Researcher: The target is the pre-mRNA-splicing helicase BRR2 from the Fusarium incarnatum-equiseti species complex, possibly just one domain: MEDITYRPRTAATRAIFDSIITIVANNLGDVPHEVVCSTADAVLEYLKDDNIKGLDKKREVDDILGVTLRPKQWNGLVALGKKITDYGAQDDDENNSTA

The starting antibody Fv, numbered sequentially along each chain: VH: QVQLVQSGAEVKKPGASVKVSCKASGYTFSFPRLSWVRQAPGQGLEWMGVINVKGNTKYAQKLQGRVTMTTDTSTSTAYMELRSLRSDDTAVYYCAREYFRGFDVWGQGTTVTVSS VL: DIQMTQSPSSLSASVGDRVTITCRASEDVYNWLSWYQQKPGKAPKLLIYAIDRLQTGVPSRFSGSGSGTDFTLTISSLQPEDFATYYCQQGYSGSTFGQGTKLEIK

Predicted complex (target, then binder):
């Protein structure tokens, strides 16, 4: 499978990504599941990036979702992004991480 | 492979409108944000605007009032309509998927010719 | 609106040369700077995004650098297939492209 959508490799990273999908689905409303998954992938890439500057992460995610996330929703996403980054290092260790 | 496939070439008179479509081709594809970019013959690239999956738009100030961008997420198709065409709207029109504010997937382009 | 100014507008070089193209923004664009290659009759191709991140499938001879308002695309050893027009693009506020740099074979 080409690297179009984040593909978690452990039960832990899968559960974290499913939680991100749920938050995204709840904010996008009635759109196809494929759109929800692709949007969650984009949100995850912003959440994982430690070098984003100028535009804060929340503003980018709000723009992608077409909403203004309430503080509880935003803080939840930030926590999930941190968790998946931490567990992502474990994913790399457990697999042949490069071609 | 995921591709953006655009509608065919158009020839229009000044004052008319044109509506260009952009459809994802291949397996599952989605665009959290999709931009339209045009290029007049022998000229550089000009960003026209962006639309997100919920239909929120931002247009280049130069085109505000003449352009409407829409999407149909059920068919993974985006549309750009440019009204009140002028001869200087003659260009190739591209749709492009945004990722990290860059454009990583581009349609093949749609030539629009506006001539009297 | 943020203006993007490329330098030079055109450039002649030989295969194997190191080529540098610069891009200046009228105000800070932070990380939101990308580079594209375009050949006649084709859509642009993304080379670099977020200043220095290489797009999948782009050869490692391409690199990006810079910060704030001043950015550079470098081709370390020019190949025959690299003769094209190159554009920078800011994505911080809407989007704006530079005017392009045409790279020709000497």
């Amino acid at each position: 499978m080409e690297d179009i959508t984040y593909r978690p490799r452990t039960a832990a990273t899968r559960a974290i990504f499913d939680s991100i999908i749920t938050i995204v689905a709840n904010n996008l409303g009635d759109v196809p599941h494929e759109v929800v998954c692709s949007t969650a992938d984009a949100v995850l890439e912003y959440l994982k990036d430690d070098n984003i500057k100028g535009l804060d992460k929340k503003r980018e995610v709000d723009d992608i979702l077409g909403v203004t996330l309430r503080p509880k929703q935003w803080n939840g996403l930030v926590a999930l992004g941190k968790k998946i980054t931490d567990y992502g290092a474990q994913d790399d260790d457990e697999n042949n991480s490069t071609a | 492979q995921v591709q953006l496939v655009q509608s065919g070439a158009e020839v229009k008179k000044p004052g008319a409108s044109v509506k260009v479509s952009c459809k994802a081709s291949g397996y599952t594809f989605s665009f959290p944000r999709l931009s339209w970019v045009r290029q007049a013959p022998g000229q550089g690239l000009e960003w026209m605007g962006v639309i997100n999956v919920k239909g929120n738009t931002k247009y280049a100030q130069k085109l505000q009032g003449r352009v409407t961008m829409t999407t149909d997420t059920s068919t993974s198709t985006a549309y750009m309509e440019l009204r009140s065409l002028r001869s200087d709207d003659t260009a190739v029109y591209y749709c492009a998927r945004e990722y990290f504010r860059g454009f990583d997937v581009w349609g093949q382009g749609t030539t629009v010719t506006v001539s009297s | 609106d943020i203006q993007m100014t490329q330098s030079p507008s055109s450039l002649s070089a030989s295969v194997g040369d190191r080529v540098t193209i610069t891009c200046r923004a009228s105000e800070d664009v932070y990380n939101w700077l990308s580079w594209y290659q375009q050949k006649p009759g084709k859509a642009p191709k993304l080379l670099i995004y977020a200043i220095d991140r290489l797009q999948t499938g782009v050869p490692s001879r391409f690199s990006g650098s810079g910060s704030g308002t001043d950015f550079t695309l470098t081709i370390s050893s020019l190949q025959p297939e690299d003769f094209a027009t190159y554009y920078c693009q800011q994505g911080y506020s809407g989007s704006t492209f530079g005017q392009g740099t045409k790279l020709e074979i000497k």

All structures and changes in binding here are computed, not measured.

What happens to affinity with heavy p.Thr28Ile/p.Arg33Lys? Thr28 rests against target Glu34, and Arg33 forms salt bridges with target Glu60 and Asp63.

Modeller: Predicted affinity holds about steady, so the start remains the running best. Ile28 still touches Glu34, while Lys33 keeps only the Asp63 bridge.

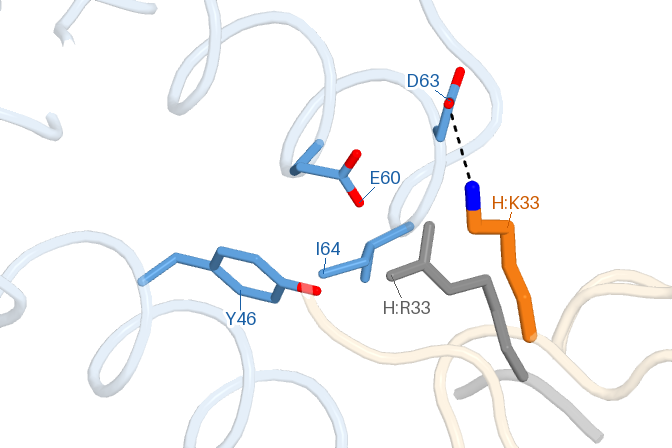
Heavy p.Arg33Lys near target Glu60 and Asp63, with the old side chain gray, the new one orange and target residues blue. Only one of the repeated predictions is pictured each time, with dashes for its possible hydrogen bonds; the text follows the consensus of the predictions, so the two can differ.

Researcher: Does heavy p.Thr28Ser with light p.Asn31Arg strengthen binding? Thr28 touches target Glu34, and Asn31 hydrogen-bonds to the backbone of target Asn51.

Modeller: No, predicted binding weakens. The mutant has no reliable placement on the target, so neither substitution can be singled out.

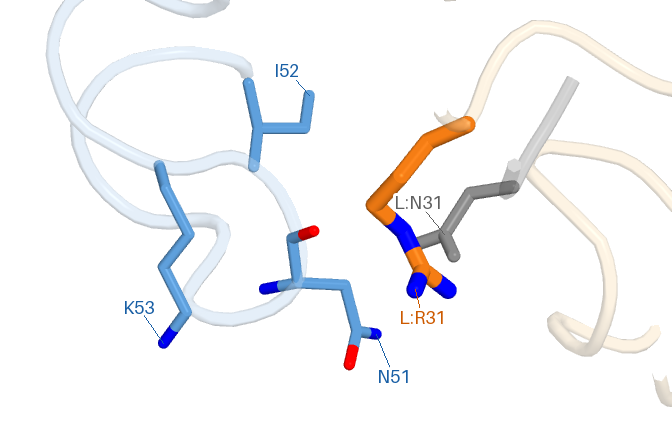
Light p.Asn31Arg near target Asn51, Ile52 and Lys53.

Researcher: Does heavy p.Lys54Phe with light p.Arg53Tyr loosen the hold? Lys54 bonds to the target's Asn27 backbone and lies against its Leu28 and Gly66; Arg53 pairs with target Asp49.

Modeller: Yes, the modelled hold is reduced, and the pose is uncertain. Exchanging two positive side chains for aromatics may suit this acidic target poorly.

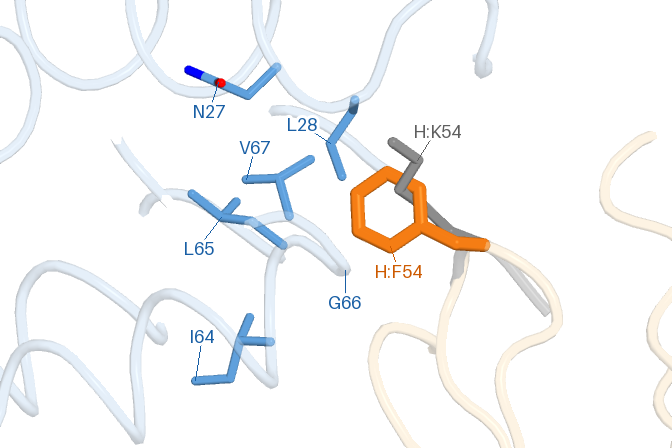
Heavy p.Lys54Phe laid onto the earlier pose, near target Asn27, Leu28 and Gly66.

Researcher: Does heavy p.Arg101Ala help, hurt or do neither? This CDR-H3 arginine bridges to target Glu60 and Asp63.

Modeller: It is predicted to hurt, with no dependable pose emerging. Alanine has neither the reach nor the charge for those bridges, which probably explains it.

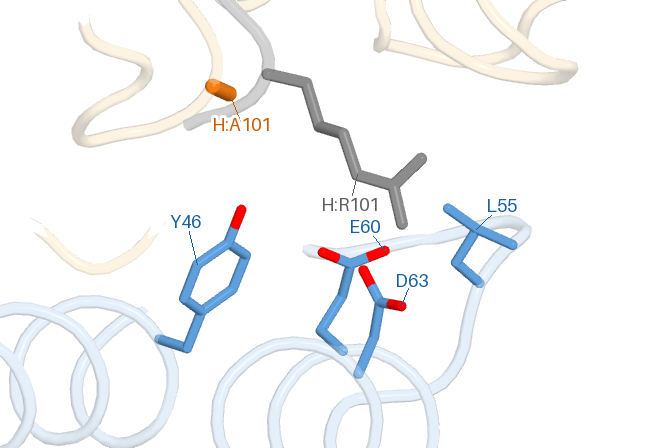
Heavy p.Arg101Ala laid onto the earlier pose, near target Glu60 and Asp63.

Researcher: What's the verdict on heavy p.Phe100Tyr? Phe100, in CDR-H3, sits against target Glu45, Tyr46 and Asp49.

Modeller: Favorable: predicted binding is far stronger, making this the running best. Tyr100 touches target Tyr46, Asp49 and Ile52, and hydrogen-bonds to Asp49 and, through its own backbone, to Tyr46. The added hydroxyl likely suits this partly polar patch. Heavy Lys54 also gains a bond to the target's Gly66 backbone, though heavy Arg33 loses target Glu60.

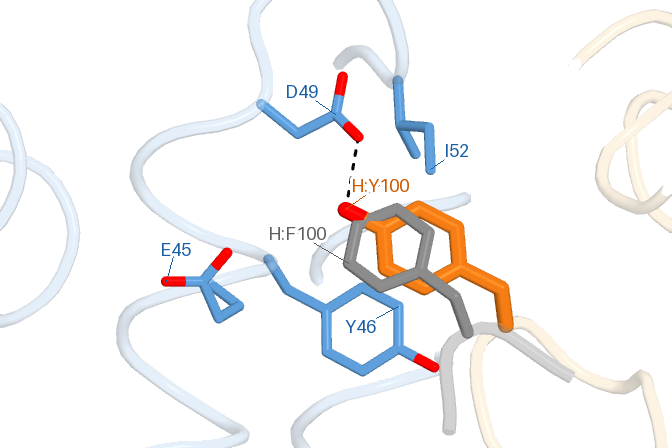
Heavy p.Phe100Tyr near target Glu45, Tyr46, Asp49 and Ile52.

Researcher: How does affinity respond to heavy p.Val53Ile? Val53, in CDR-H2, nestles against target Leu28 and Val35.

Modeller: Computed affinity falls. Ile53 keeps only Val35, and neighboring heavy Lys54 loses its bond to target Gly66. The extra carbon may nudge the loop out of a snug fit.

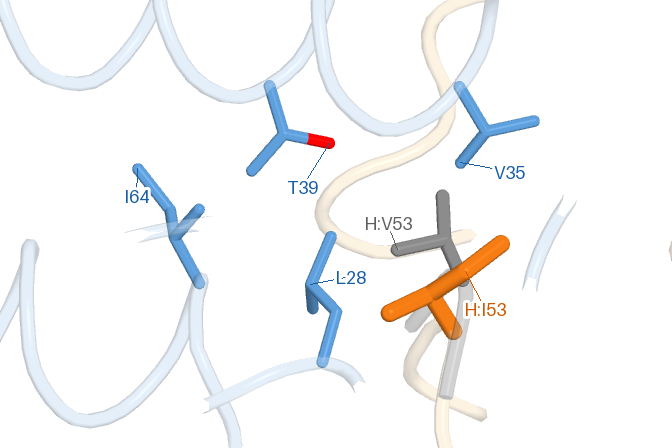
Heavy p.Val53Ile near target Leu28 and Val35.

Researcher: Does heavy p.Asn56Arg with light p.Tyr30Asp beat the running best? Asn56 only grazes target Gly66, as Tyr30 does target Asp56.

Modeller: No, modelled binding weakens. Arg56 gains a hydrogen bond to the Gly66 backbone, but Asp30 puts a negative charge beside Asp56. Repulsion is a plausible cause, though it isn't isolated.

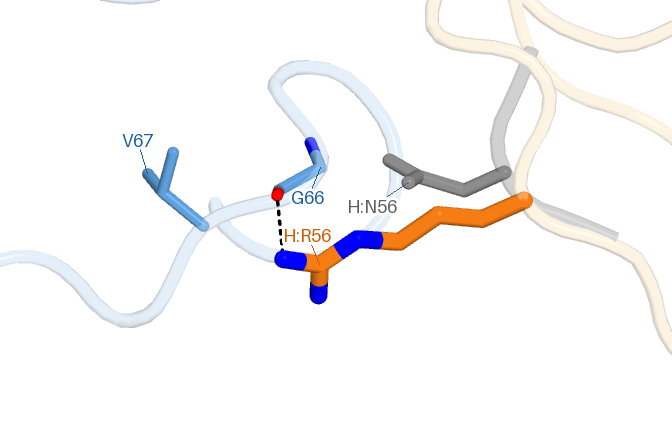
Heavy p.Asn56Arg near target Gly66 and Val67.

Researcher: Does heavy p.Asn52Ser with light p.Arg53Lys reduce the hold? Asn52 bonds to the target's Asp63 backbone, and Arg53 bridges to its Asp49.

Modeller: Yes, the predicted hold is reduced. Ser52 merely brushes the target, and Lys53 finds no lasting partner. Both substitutions shorten a side chain and lose a polar link, so either could be responsible.

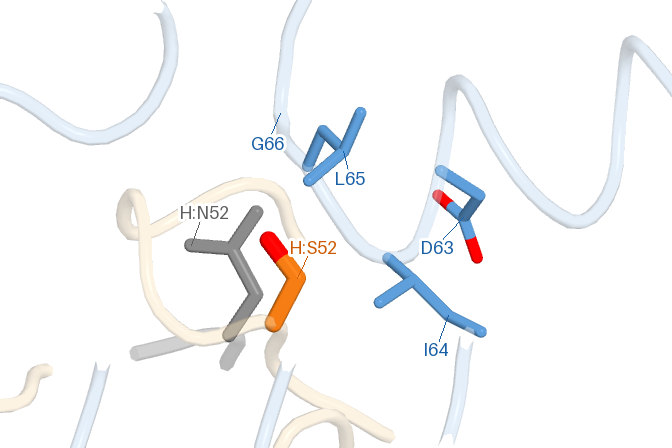
Heavy p.Asn52Ser near target Asp63, Ile64 and Gly66.

Researcher: Rate heavy p.Phe29Val/p.Tyr99Arg. The backbone of Phe29 bonds to target Ser38, while Tyr99 skims target Ile4, Glu45 and Tyr46.

Modeller: The pair is predicted to help and becomes the running best. Val29 keeps the backbone bond. Arg99 bridges to target Glu45, touches its Met1 and bonds to its Glu2 backbone. Charge pairing may contribute, but the two substitutions' effects can't be separated.

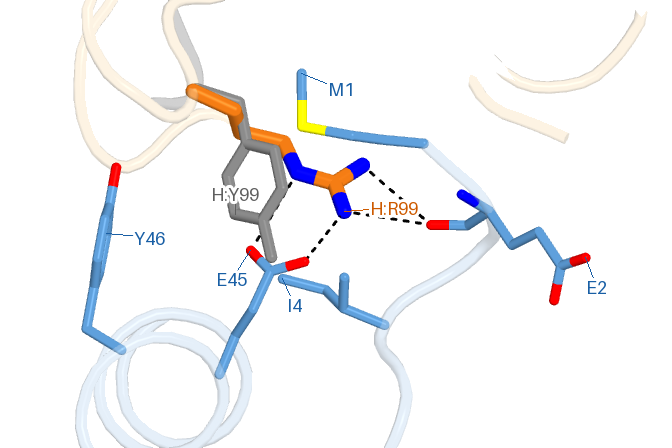
Heavy p.Tyr99Arg near target Met1, Glu2 and Glu45.

Researcher: What's the verdict on heavy p.Thr28Arg/p.Val53Ile? Thr28 now hydrogen-bonds to target Thr5, and Val53 touches target Leu28 and Val35.

Modeller: Unfavorable: weaker predicted binding. Arg28 bridges to target Asp41 and lies along its Thr5, Cys37 and Ser38. Ile53 keeps both contacts, but heavy Lys54 again loses its bond to target Gly66, and heavy Arg99 its bond to target Glu2. Given its earlier showing, isoleucine is the suspect.

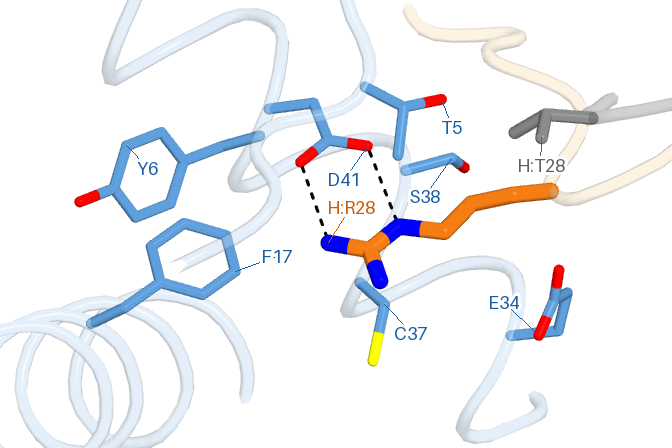
Heavy p.Thr28Arg near target Thr5, Cys37, Ser38 and Asp41.

Researcher: What happens to affinity with heavy p.Thr28Arg alone, replacing the threonine bonded to target Thr5?

Modeller: Predicted affinity is about level, and the running best stands. The bridge to target Asp41 forms again, perhaps offset as heavy Arg99 and light Gln55 lose bonds to the target's N-terminus. This points to Ile53 as the previous mutant's liability.

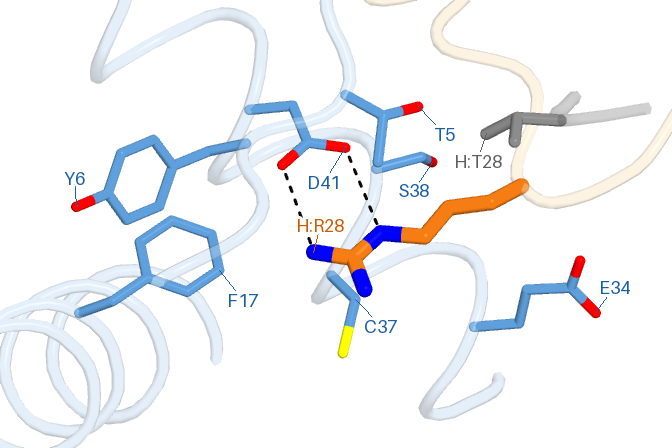
Heavy p.Thr28Arg, as a single substitution, near target Thr5, Ser38 and Asp41.

Researcher: Does heavy p.Tyr100Asn with light p.Tyr30Arg bring stronger binding? Tyr100 bonds to target Tyr46 and Asp49 and touches its Met1, Glu45 and Ile52; Tyr30 has no stable contact.

Modeller: Yes, stronger binding is predicted, and this becomes the running best. Asn100 makes only glancing contact, but Arg30 bridges to target Asp56. Heavy Arg33 regains target Glu60 and bonds to its Tyr46, while heavy Arg99 gains target Asp41 and loses Met1 and Glu2. The new charge pairs may outweigh the lost ring, though neither substitution earns the credit alone.

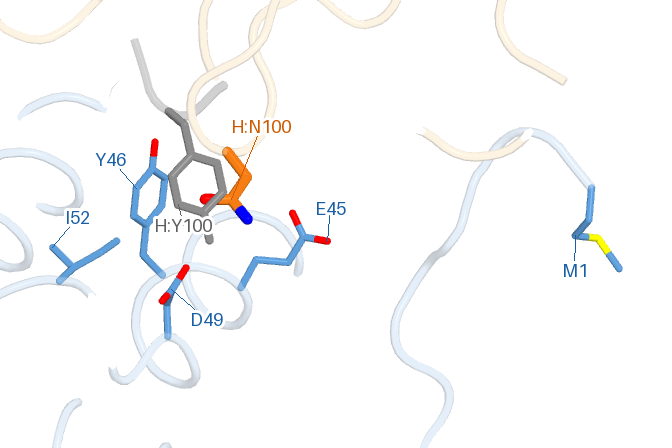
Heavy p.Tyr100Asn near target Glu45, Tyr46 and Asp49.

Researcher: Does heavy p.Ser30Ala/p.Asn56Phe weaken the hold? Ser30 just brushes target Ser38, and Asn56 target Gly66.

Modeller: Yes, the modelled hold is greatly reduced. Ala30 has no steady partner, Phe56 rests on Gly66, and heavy Arg33 loses target Ile64. These small changes don't explain so large a drop.

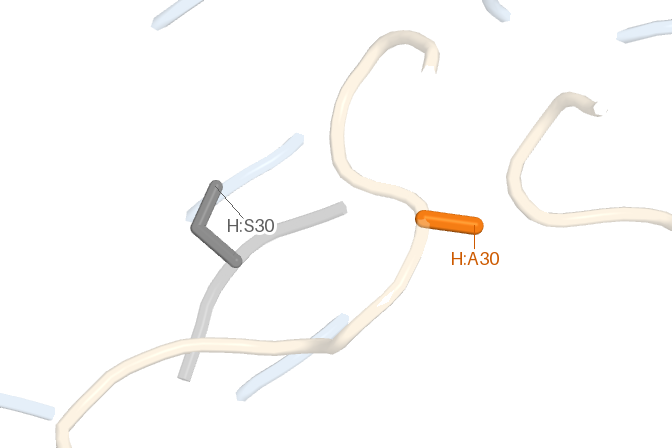
Heavy p.Ser30Ala, with the old binder laid onto the new pose and no target residue close enough to draw.

Researcher: Rate heavy p.Arg101Ser. Arg101 now bridges to target Asp49, lies against its Tyr46 and Ile52, and bonds to Tyr46 through its own backbone.

Modeller: It hurts badly in the prediction. Ser101 retains only a hydrogen bond to Tyr46. As with alanine, a short neutral side chain apparently can't replace arginine's charge and reach.

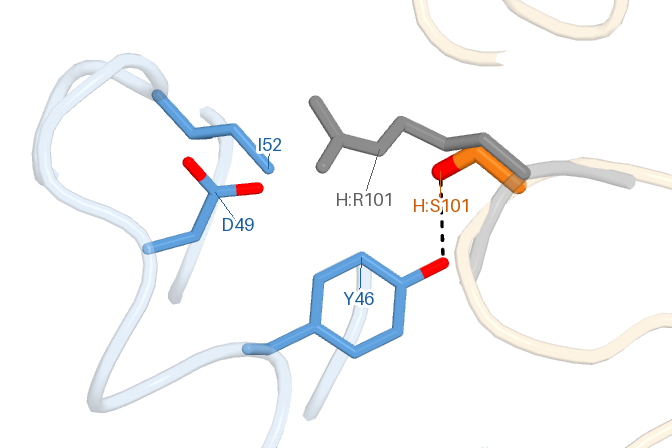
Heavy p.Arg101Ser near target Tyr46, Asp49 and Ile52.

Researcher: What's the verdict on light p.Tyr92His? Tyr92, in CDR-L3, lies against target Asp56 and Arg59, hydrogen-bonding to the first and, through its own backbone, to the second.

Modeller: Unfavorable: far weaker predicted binding. His92 only grazes Arg59. Heavy Arg101 swaps target Asp49 for Glu60 and Asp63, while heavy Arg33 loses target Tyr46 and Glu60. Tyrosine's longer reach and hydroxyl probably steady this arrangement.

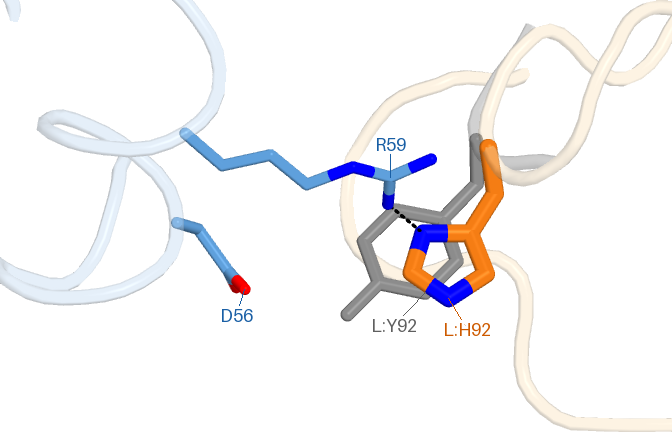
Light p.Tyr92His near target Asp56 and Arg59.

Researcher: Which design is best overall, and what does this target want?

Modeller: Relative to the start, the best carries heavy p.Phe29Val/p.Tyr99Arg/p.Phe100Asn and light p.Tyr30Arg, with far stronger predicted binding and a confidently modelled interface: VH: QVQLVQSGAEVKKPGASVKVSCKASGYTVSFPRLSWVRQAPGQGLEWMGVINVKGNTKYAQKLQGRVTMTTDTSTSTAYMELRSLRSDDTAVYYCARERNRGFDVWGQGTTVTVSS VL: DIQMTQSPSSLSASVGDRVTITCRASEDVRNWLSWYQQKPGKAPKLLIYAIDRLQTGVPSRFSGSGSGTDFTLTISSLQPEDFATYYCQQGYSGSTFGQGTKLEIK

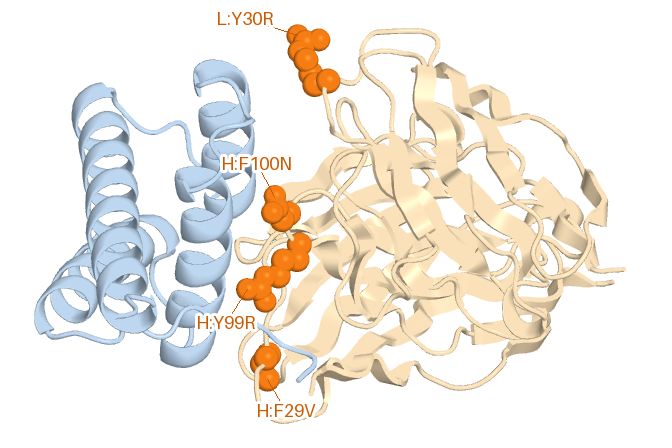
The whole final complex, with the target pale blue, the binder pale orange and side chains that differ from the start as orange spheres.

The predictions favor long, positive side chains facing the target's acids. Heavy Arg33 meets Glu60 and Asp63; heavy Arg99 meets Asp3, Asp41 and Glu45; heavy Arg101 and light Arg53 meet Asp49; and light Arg30 meets Asp56. Extra charge isn't always rewarded, as heavy Arg28 shows.

They also favor tyrosine at light 92 and compact valine at heavy 53. Heavy 100 prefers tyrosine to phenylalanine, yet accepts asparagine alongside light Arg30. Heavy Asn52, heavy Lys54 and light Asn31 bond to the target's backbone and look worth keeping, while light Trp32, never varied, covers target Ile52, Asp56 and Glu60.

The clearest things to avoid are small residues at heavy 101, histidine at light 92 and isoleucine at heavy 53. On weaker evidence, from paired substitutions, the predictions also disfavor an acid at light 30 and bulk at heavy 56.